# Side-chain recognition at a TonB C-terminal domain protein

The target was a TonB C-terminal domain-containing protein from Pseudomonadota, possibly a single domain of it, and the binder was a 65-residue miniprotein. Every structure and binding verdict here came from computation, not experiment.

Target sequence: MSLLVGLPAIGLALLASGGADAFGGIEPWRTLPQTLRGTQHVPLRAGETGQAPADTLKALYPALAACWRVPEGLSRFERAEITARLSLRRDGSVIGTPQVTFAKTPGDAKTRDILIRATLDAIARCTPVRLTPGLGGAIAGRPLALRFIYDGPRGQGI

Starting binder: QPERRIESLAELKIWIEAFEGERPVLREYLRSGRLRLSERARREMSPEDLAKYDSLAAAIIAEPQ

Predicted starting complex, target first:
């Protein structure tokens, strides 16, 4: 008797947790977000990166994405979204290995894998990023989730 | 106990940036003390930065709604 009741309650708790996230998770008394999230359209347009060390998250995200380029040898495609999760040391180097946590890409699995690799390679090429001491100290060890959005040739003037 | 300790003025500014467009959430976390300056950071910050921190946090807490 107690095992059957416990199983349904456990399942309901899991659904409620997933359901709450589906509604945006914007309840003021929920736990603080553990991950800093950003979105960057790629490839960067001229002038989207500065030469100065990044002192804000708004300056950090373009700096992390600055090395992203459309991979050669792929057919034209309209849009790709790739989210990478990473953490930085205070000197702007990557801690461990960045991971892709979401990918919505056109075409087949080979195209997805090429775009995922291109995104991870871009992060490796642009790190260490230059950070002010203040930003470096504030974000050191914090999980970042950066969403890379490619809007296709018409969206980027390619 | 605070849910998260802030360790610098720069970190508060990051939270302000991260909650852009969701300011009431940040305000309630600061009001409730679930997000607050750590005791260590308060001891180690320059008086100038501490004054800036306290002024900025107080201004956010005092916002309506």
């Amino acid at each position: 008797m107690s095992l059957l009741v416990g199983l349904p309650a456990i399942g309901l708790a899991l659904l409620a947790s997933g359901g709450a996230d589906a509604f945006g998770g914007i309840e003021p008394w929920r736990t603080l977000p553990q991950t800093l999230r950003g979105t960057q359209h790629v490839p960067l347009r001229a002038g989207e990166t500065g030469q100065a060390p990044a002192d804000t998250l708004k300056a950090l995200y373009p700096a992390l994405a600055a090395c992203w380029r459309v991979p050669e040898g792929l057919s034209r495609f309209e849009r790709a979204e790739i989210t990478a999760r990473l953490s930085l040391r205070r000197d702007g180097s990557v801690i461990g290995t960045p991971q892709v946590t979401f990918a919505k890409t056109p075409g087949d699995a080979k195209t997805r894998d090429i775009l995922i690799r291109a995104t991870l390679d871009a992060i490796a090429r642009c790190t260490p990023v230059r950070l002010t001491p203040g930003l470096g100290g504030a974000i050191a060890g914090r999980p970042l989730a950066l969403r890379f959005i490619y809007d296709g040739p018409r969206g980027q003037g390619i | 106990q605070p849910e998260r300790r802030i360790e610098s003025l720069a970190e508060l500014k990051i939270w302000i940036e991260a909650f852009e467009g969701e300011r009431p959430v940040l305000r309630e976390y600061l009001r409730s003390g679930r997000l607050r300056l750590s005791e260590r950071a308060r001891r180690e910050m320059s008086p100038e930065d501490l004054a800036k921190y306290d002024s900025l946090a107080a201004a956010i807490i005092a916002e309506p709604q």

The target's site comprised a loop around Arg30, Thr31, Leu32 and Pro33; a hydrophobic patch formed by Leu36, Leu57, Leu135, Ala138 and Ile139; and the basic residues Lys58 and Arg142. Each trial modified the parent sequence, meaning the best design up to that point. Replaced residues always belong to the binder.

## 1. Leucine in place of Ile14

Ile14, in the binder's first helix, lay against the target's hydrophobic patch. The variant ranked higher and became the parent sequence. The binder settled differently, with leucine keeping the patch contacts except Leu135. Branching farther from the backbone may have suited both helix and patch.

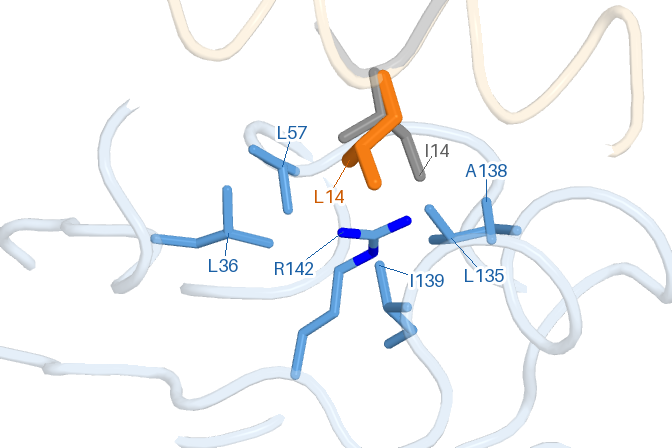
Leucine in place of Ile14 near Leu36, Leu57 and Ile139, with the old side chain gray, the new one orange and target residues blue. Here and below, any dashes link polar atoms that lie close in one sampled model; only those that persist from model to model count as bonds in the text.

## 2. Valine in place of Gln1, phenylalanine of Leu14, methionine of Leu35

Gln1 grazed the target's Pro28 and Thr31, Leu14 occupied the patch, and Leu35 met Leu32. This combination ranked far lower. No reliable binding arrangement emerged; the ring may have crowded the patch, but its effect was not isolated.

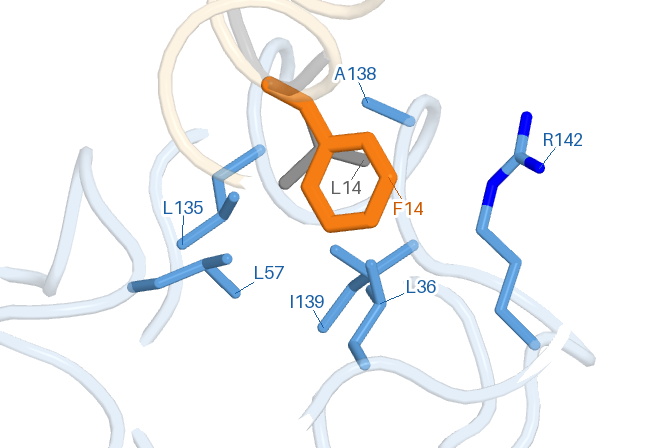
Phenylalanine in place of Leu14, overlaid on the earlier pose near Leu36, Leu57 and Ile139.

## 3. Histidine in place of Arg4, valine of Glu20, leucine of Gln65

Arg4 touched the target's Leu32, Glu20 formed a salt bridge with Lys58, and Gln65 had no lasting partner. The result ranked lower. Histidine still reached Leu32, but the binder moved and the salt bridge disappeared, one plausible cost.

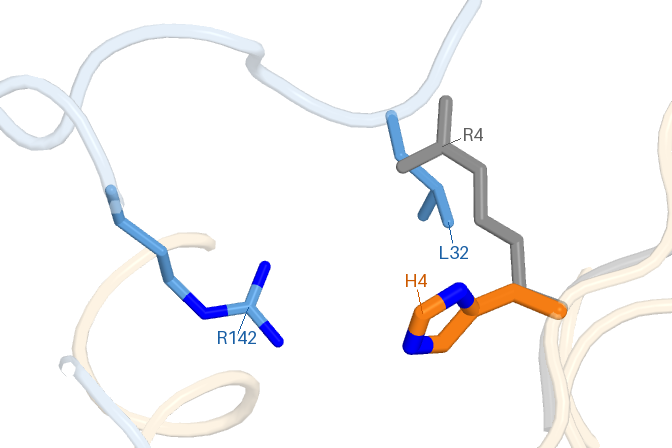
Histidine in place of Arg4 near Leu32 and Arg142, with the old binder overlaid on the new pose.

## 4. Glutamine in place of Glu17, tyrosine of Glu28, glutamate of Gln65

Glu17 rested against the target's Thr56 and Leu57, hydrogen-bonded to the backbone of Leu57 and Lys58, and paired with Lys58's charge. Glu28 and Gln65 lacked regular partners. The three together ranked far lower. In an altered pose, Tyr28 brushed the target's Asp21 and Pro28, while Gln17 kept the hydrogen bonds without the salt bridge, hinting that charge mattered.

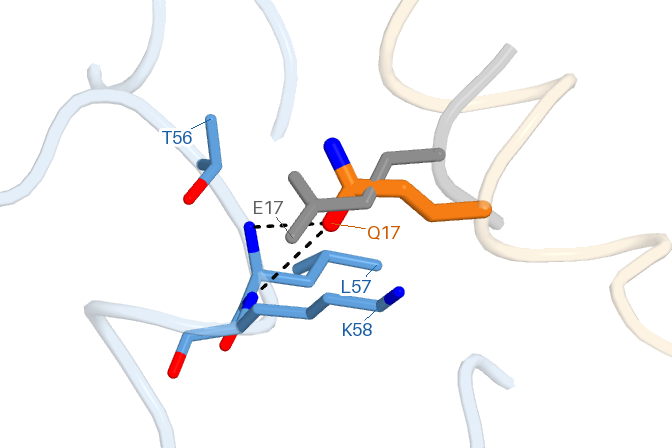
Glutamine in place of Glu17 beside Thr56, Leu57 and Lys58.

## 5. Methionine in place of Phe19, glycine of Pro24, lysine of Gln65

Phe19 covered the target's Leu32 and Pro33, whereas Pro24 and Gln65 made no consistent contact. Ranking higher, this variant became the parent sequence. Methionine kept both partners, and Leu14 now reached the target's Arg142. A flexible side chain may have fitted the loop better, though the replacements shared the credit.

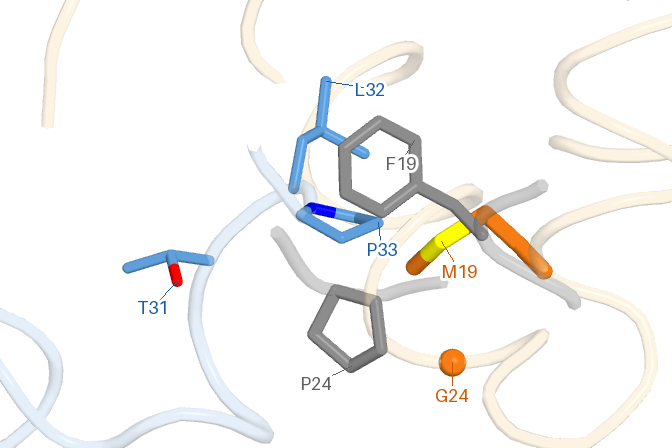
Methionine in place of Phe19 and glycine of Pro24, with Thr31, Leu32 and Pro33.

## 6. Alanine in place of Glu17

Glu17 bonded to the target's backbone at Leu57 and Lys58. Alanine ranked far lower. It touched only Leu57, and Leu14 lost Arg142. A methyl group cannot accept hydrogen bonds, which probably explained the fall.

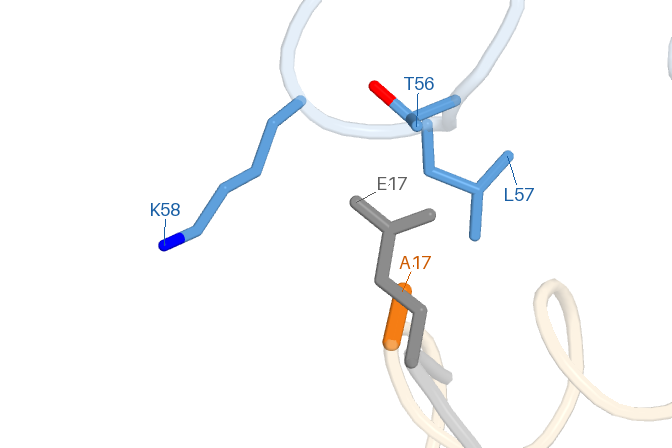
Alanine in place of Glu17 beside Thr56, Leu57 and Lys58.

## 7. Tyrosine in place of Arg4, arginine of Glu11, leucine of Glu22

Arg4 contacted the target's Leu32 and bonded to its backbone, Glu11 formed a salt bridge with Arg142, and Glu22 skimmed Trp29. The design ranked far lower. Tyrosine preserved the Leu32 interactions, while Leu22 found no partner. Arg11 bonded to Ala138's backbone but brought positive charge beside Arg142, a likely penalty.

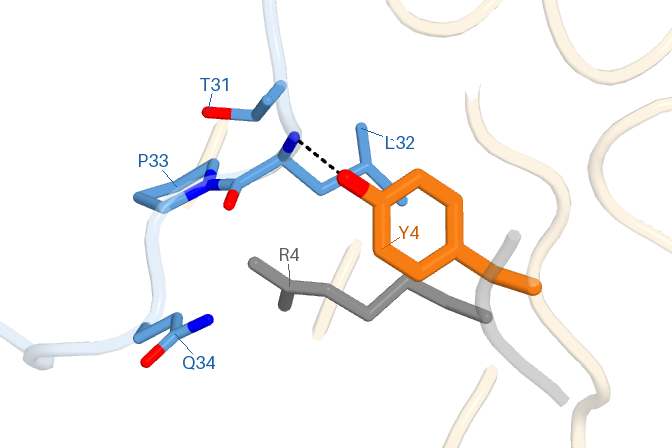
Tyrosine in place of Arg4 near Thr31, Leu32 and Pro33.

## 8. Asparagine in place of both Ala10 and Tyr29

Ala10 faced the target's Gly134, and Tyr29, in the second helix, lay over Thr31 and Leu32. The ranking was essentially unchanged, and the parent sequence stayed. Asn10 still met Gly134, while Asn29 traded packing for a hydrogen bond to Arg30's backbone. New contacts from Arg4 to Pro33 and Trp15 to Leu36 may have helped compensate.

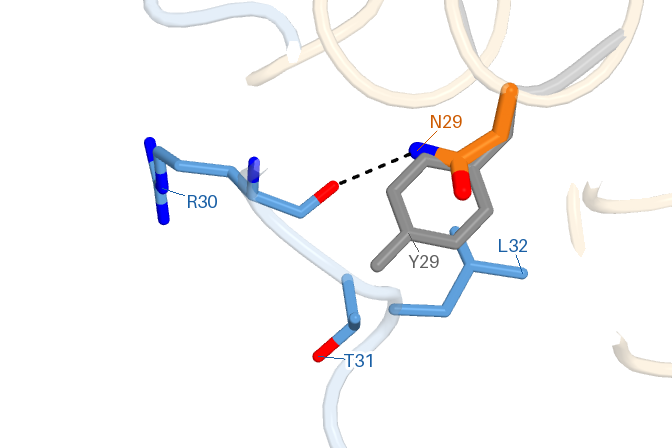
Asparagine in place of Tyr29 near Arg30, Thr31 and Leu32, with the old binder overlaid on the new pose.

## 9. Valine in place of Ala10

Ala10 sat against the target's Gly134. With valine, the binder ranked lower. That contact survived, Glu11 gained Ala138, and Leu14 lost Arg142. Since asparagine had appeared tolerable, valine's branching next to the helical backbone was a likelier cause than size alone.

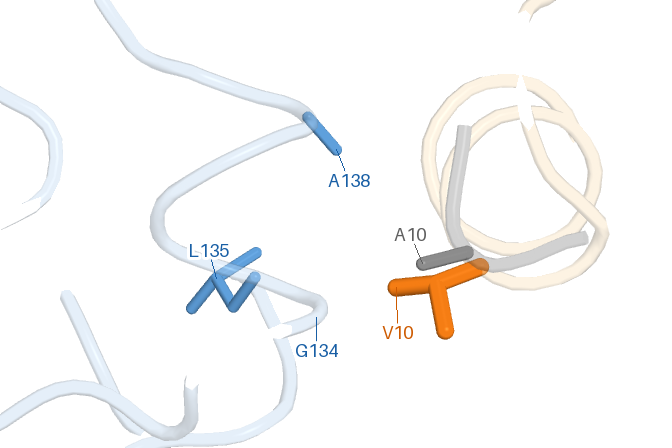
Valine in place of Ala10 near Gly134, Leu135 and Ala138.

## 10. Tyrosine in place of Leu14

Leu14 touched the target's Leu36, Leu57, Ala138, Ile139 and Arg142. Tyrosine ranked far lower. Its partners were identical, so contacts alone offered no explanation; a rigid ring with a polar tip may have fitted poorly.

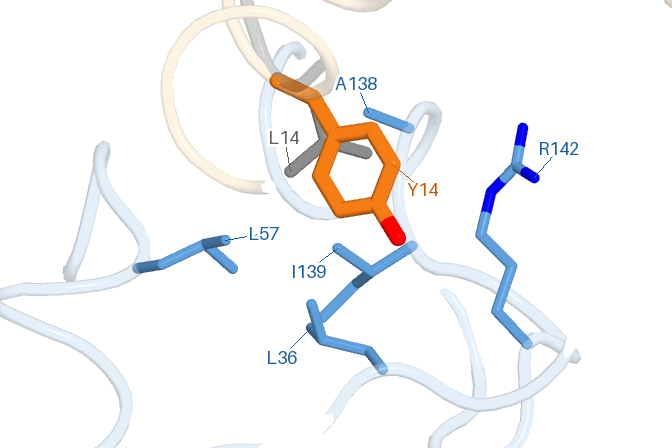
Tyrosine in place of Leu14 near Leu36, Leu57 and Ile139, with the old binder overlaid on the new pose.

## 11. Lysine in place of Glu11, valine of Leu14, phenylalanine of Tyr29

Glu11 paired with the target's Arg142, Leu14 filled the patch, and Tyr29 covered Thr31 and Leu32. This set ranked lower. The binder repositioned and Phe29 additionally reached Ile26, but the shorter Val14 lost Leu57 and Arg142, and Lys11 put its positive charge near Arg142. Either drawback could have contributed.

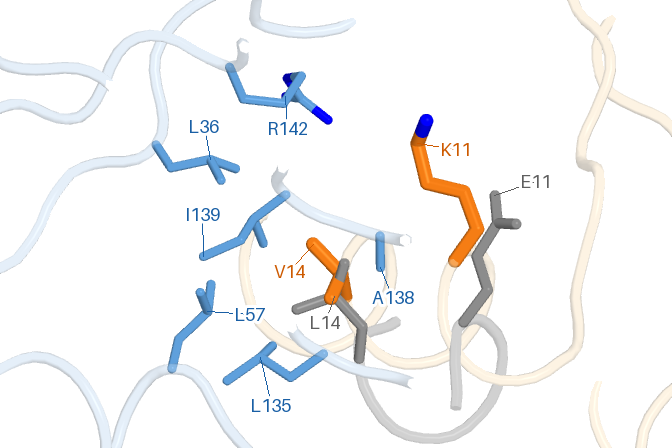
Valine in place of Leu14 and lysine of Glu11, with Leu57, Ala138 and Arg142.

## 12. Lysine in place of Leu14, phenylalanine of Leu35

Leu14 lay in the target's patch, and Leu35 leaned on Leu32. The pair ranked far lower, and the complex could not be modelled with confidence. Burying a charge among hydrophobic residues would be costly, although Phe35 may also have interfered.

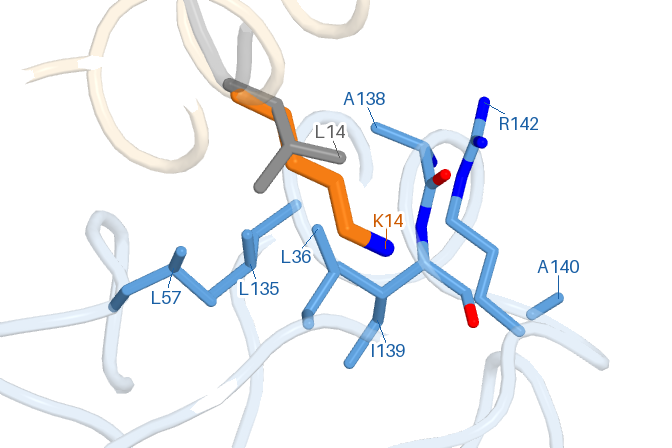
Lysine in place of Leu14, overlaid on the earlier pose near Leu36, Leu57 and Ile139.

## 13. Glycine in place of Gln1, arginine of Glu11, aspartate of Glu17

Gln1 touched the target's Thr31, Glu11 paired with Arg142, and Glu17 bonded to the Leu57 and Lys58 backbone. The variant ranked far lower. Aspartate kept only the Leu57 hydrogen bond, Arg11 approached Arg142, and the displaced binder lost contacts with Thr31 and Leu32. A new salt bridge from Lys13 to the target's Asp55 apparently could not compensate.

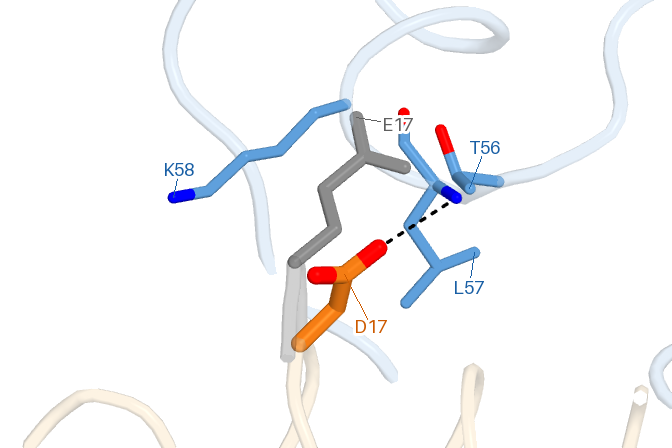
Aspartate in place of Glu17 beside Thr56, Leu57 and Lys58.

## 14. Arginine in place of Glu17

Glu17's carboxylate faced the target's backbone at Leu57 and Lys58. Reversing the charge ranked far lower and left the binder's placement uncertain. Arginine's side chain donates hydrogen bonds where an acceptor seemed needed, and Lys58 would likely repel it.

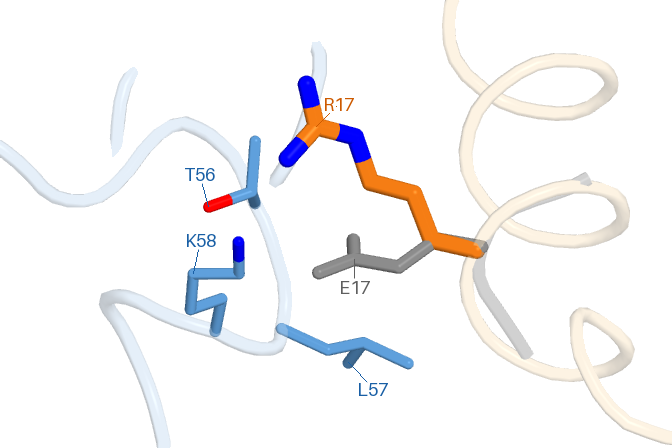
Arginine in place of Glu17, overlaid on the earlier pose beside Thr56, Leu57 and Lys58.

## 15. Lysine in place of Glu17, isoleucine of Val25, histidine of Tyr29

Glu17 engaged the target's Leu57 and Lys58, Val25 lightly met Arg30 and Thr31, and Tyr29 covered Thr31 and Leu32. Together the replacements ranked far lower, with no dependable model of the complex. By analogy with arginine, Lys17 was the chief suspect.

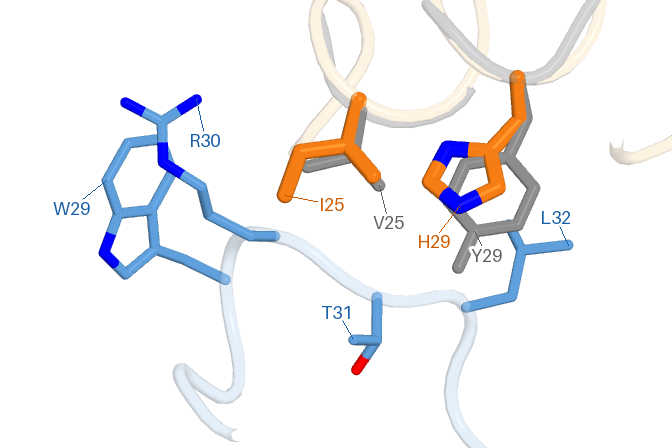
Histidine in place of Tyr29 and isoleucine of Val25, overlaid on the earlier pose near Arg30, Thr31 and Leu32.

## 16. Threonine in place of Glu17

Glu17 reached the target's Thr56 and the backbone of Leu57 and Lys58. Threonine ranked far lower. It touched Leu57 and Lys58 without hydrogen-bonding, suggesting that a short, neutral polar group could not substitute for glutamate.

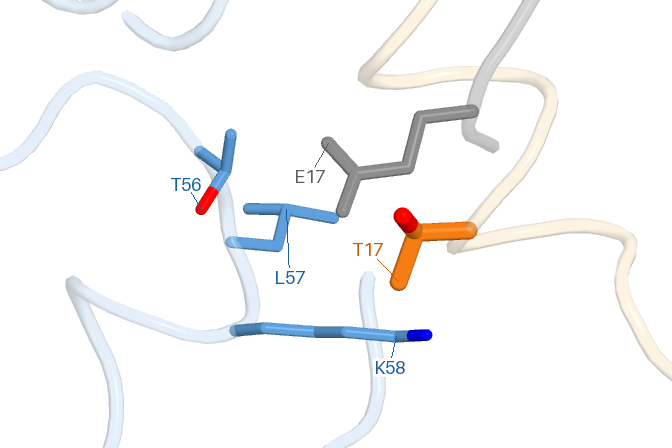
Threonine in place of Glu17 beside Thr56, Leu57 and Lys58.

## 17. Aspartate in place of Glu22, isoleucine of Tyr29

Glu22, in a loop, grazed the target's Trp29, while Tyr29 rested on Thr31 and Leu32. This pair ranked higher and was adopted as the parent sequence. Asp22 formed a salt bridge with Arg30, and isoleucine retained tyrosine's partners. The binder's Arg34 also bonded to Arg30's backbone, and Trp15 reached Arg142 as Leu14 left it. A closer grip on the target's loop may have helped, but neither replacement was tested alone.

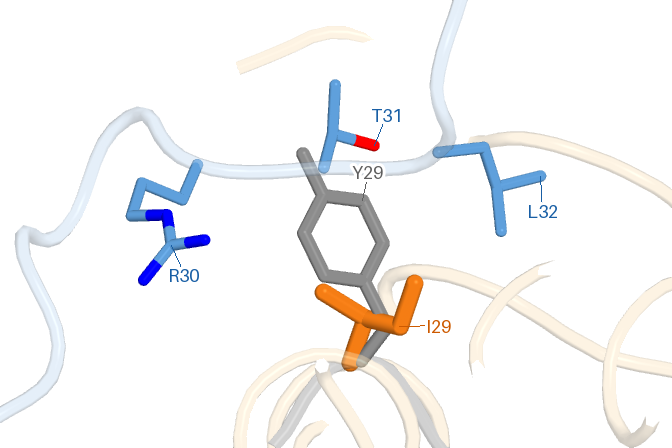
Isoleucine in place of Tyr29 near Arg30, Thr31 and Leu32, with the old binder overlaid on the new pose.

## 18. Glycine in place of Ala18

Ala18 made only glancing contact with the target's Leu36 and Leu57. Glycine ranked far lower, and no trustworthy pose was found. So light a contact hardly explained this; glycine may have loosened the helix carrying Leu14 and Glu17.

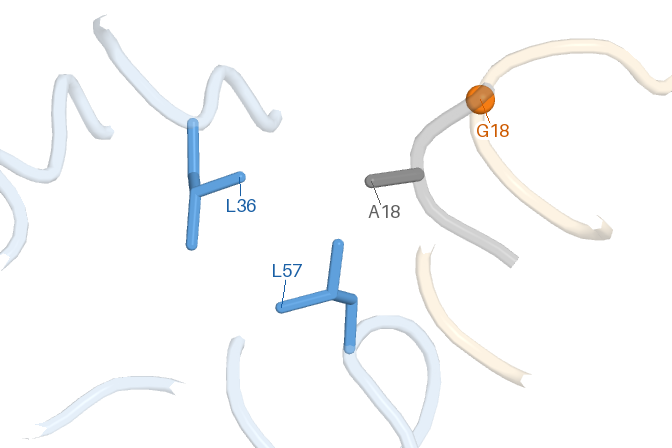
Glycine in place of Ala18 near Leu36 and Leu57.

## 19. Isoleucine in place of Val25

Val25 lay against the target's Arg30 and Thr31. Isoleucine ranked about level with the parent sequence and was not kept. It touched the same residues, so the extra carbon apparently added little.

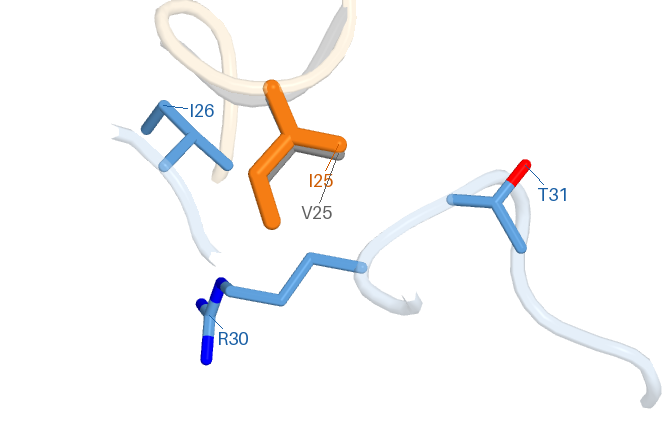
Isoleucine in place of Val25 near Ile26, Arg30 and Thr31.

## What the predictions favored

The best design came from trial 17 and carried Leu14, Met19, Asp22, Gly24, Ile29 and Lys65. It ranked far higher than the starting binder, with a confidently predicted interface.

Final binder: QPERRIESLAELKLWIEAMEGDRGVLREILRSGRLRLSERARREMSPEDLAKYDSLAAAIIAEPK

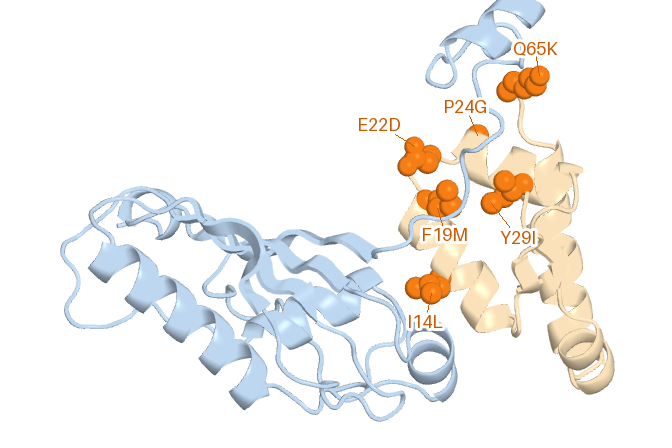
The final complex, with the target pale blue, the binder pale orange and side chains differing from the start as orange spheres.

The binder's first helix carried the core of the modelled interface. The predictions favored leucine at position 14, against the target's hydrophobic patch, and glutamate at 17, with the reach and charge to engage the Leu57 and Lys58 backbone. They also favored Glu11 opposite Arg142, although it was only replaced alongside other residues.

Along the target's loop, the preferred design placed Trp15, Met19, Ile29 and Leu35 against Leu32, and Asp22 beside Arg30. Positions 25 and 29 appeared comparatively tolerant.

The predictions argued against aromatic or charged side chains at 14, every alternative tried at 17, positive charge at 11, valine at 10 and glycine at 18.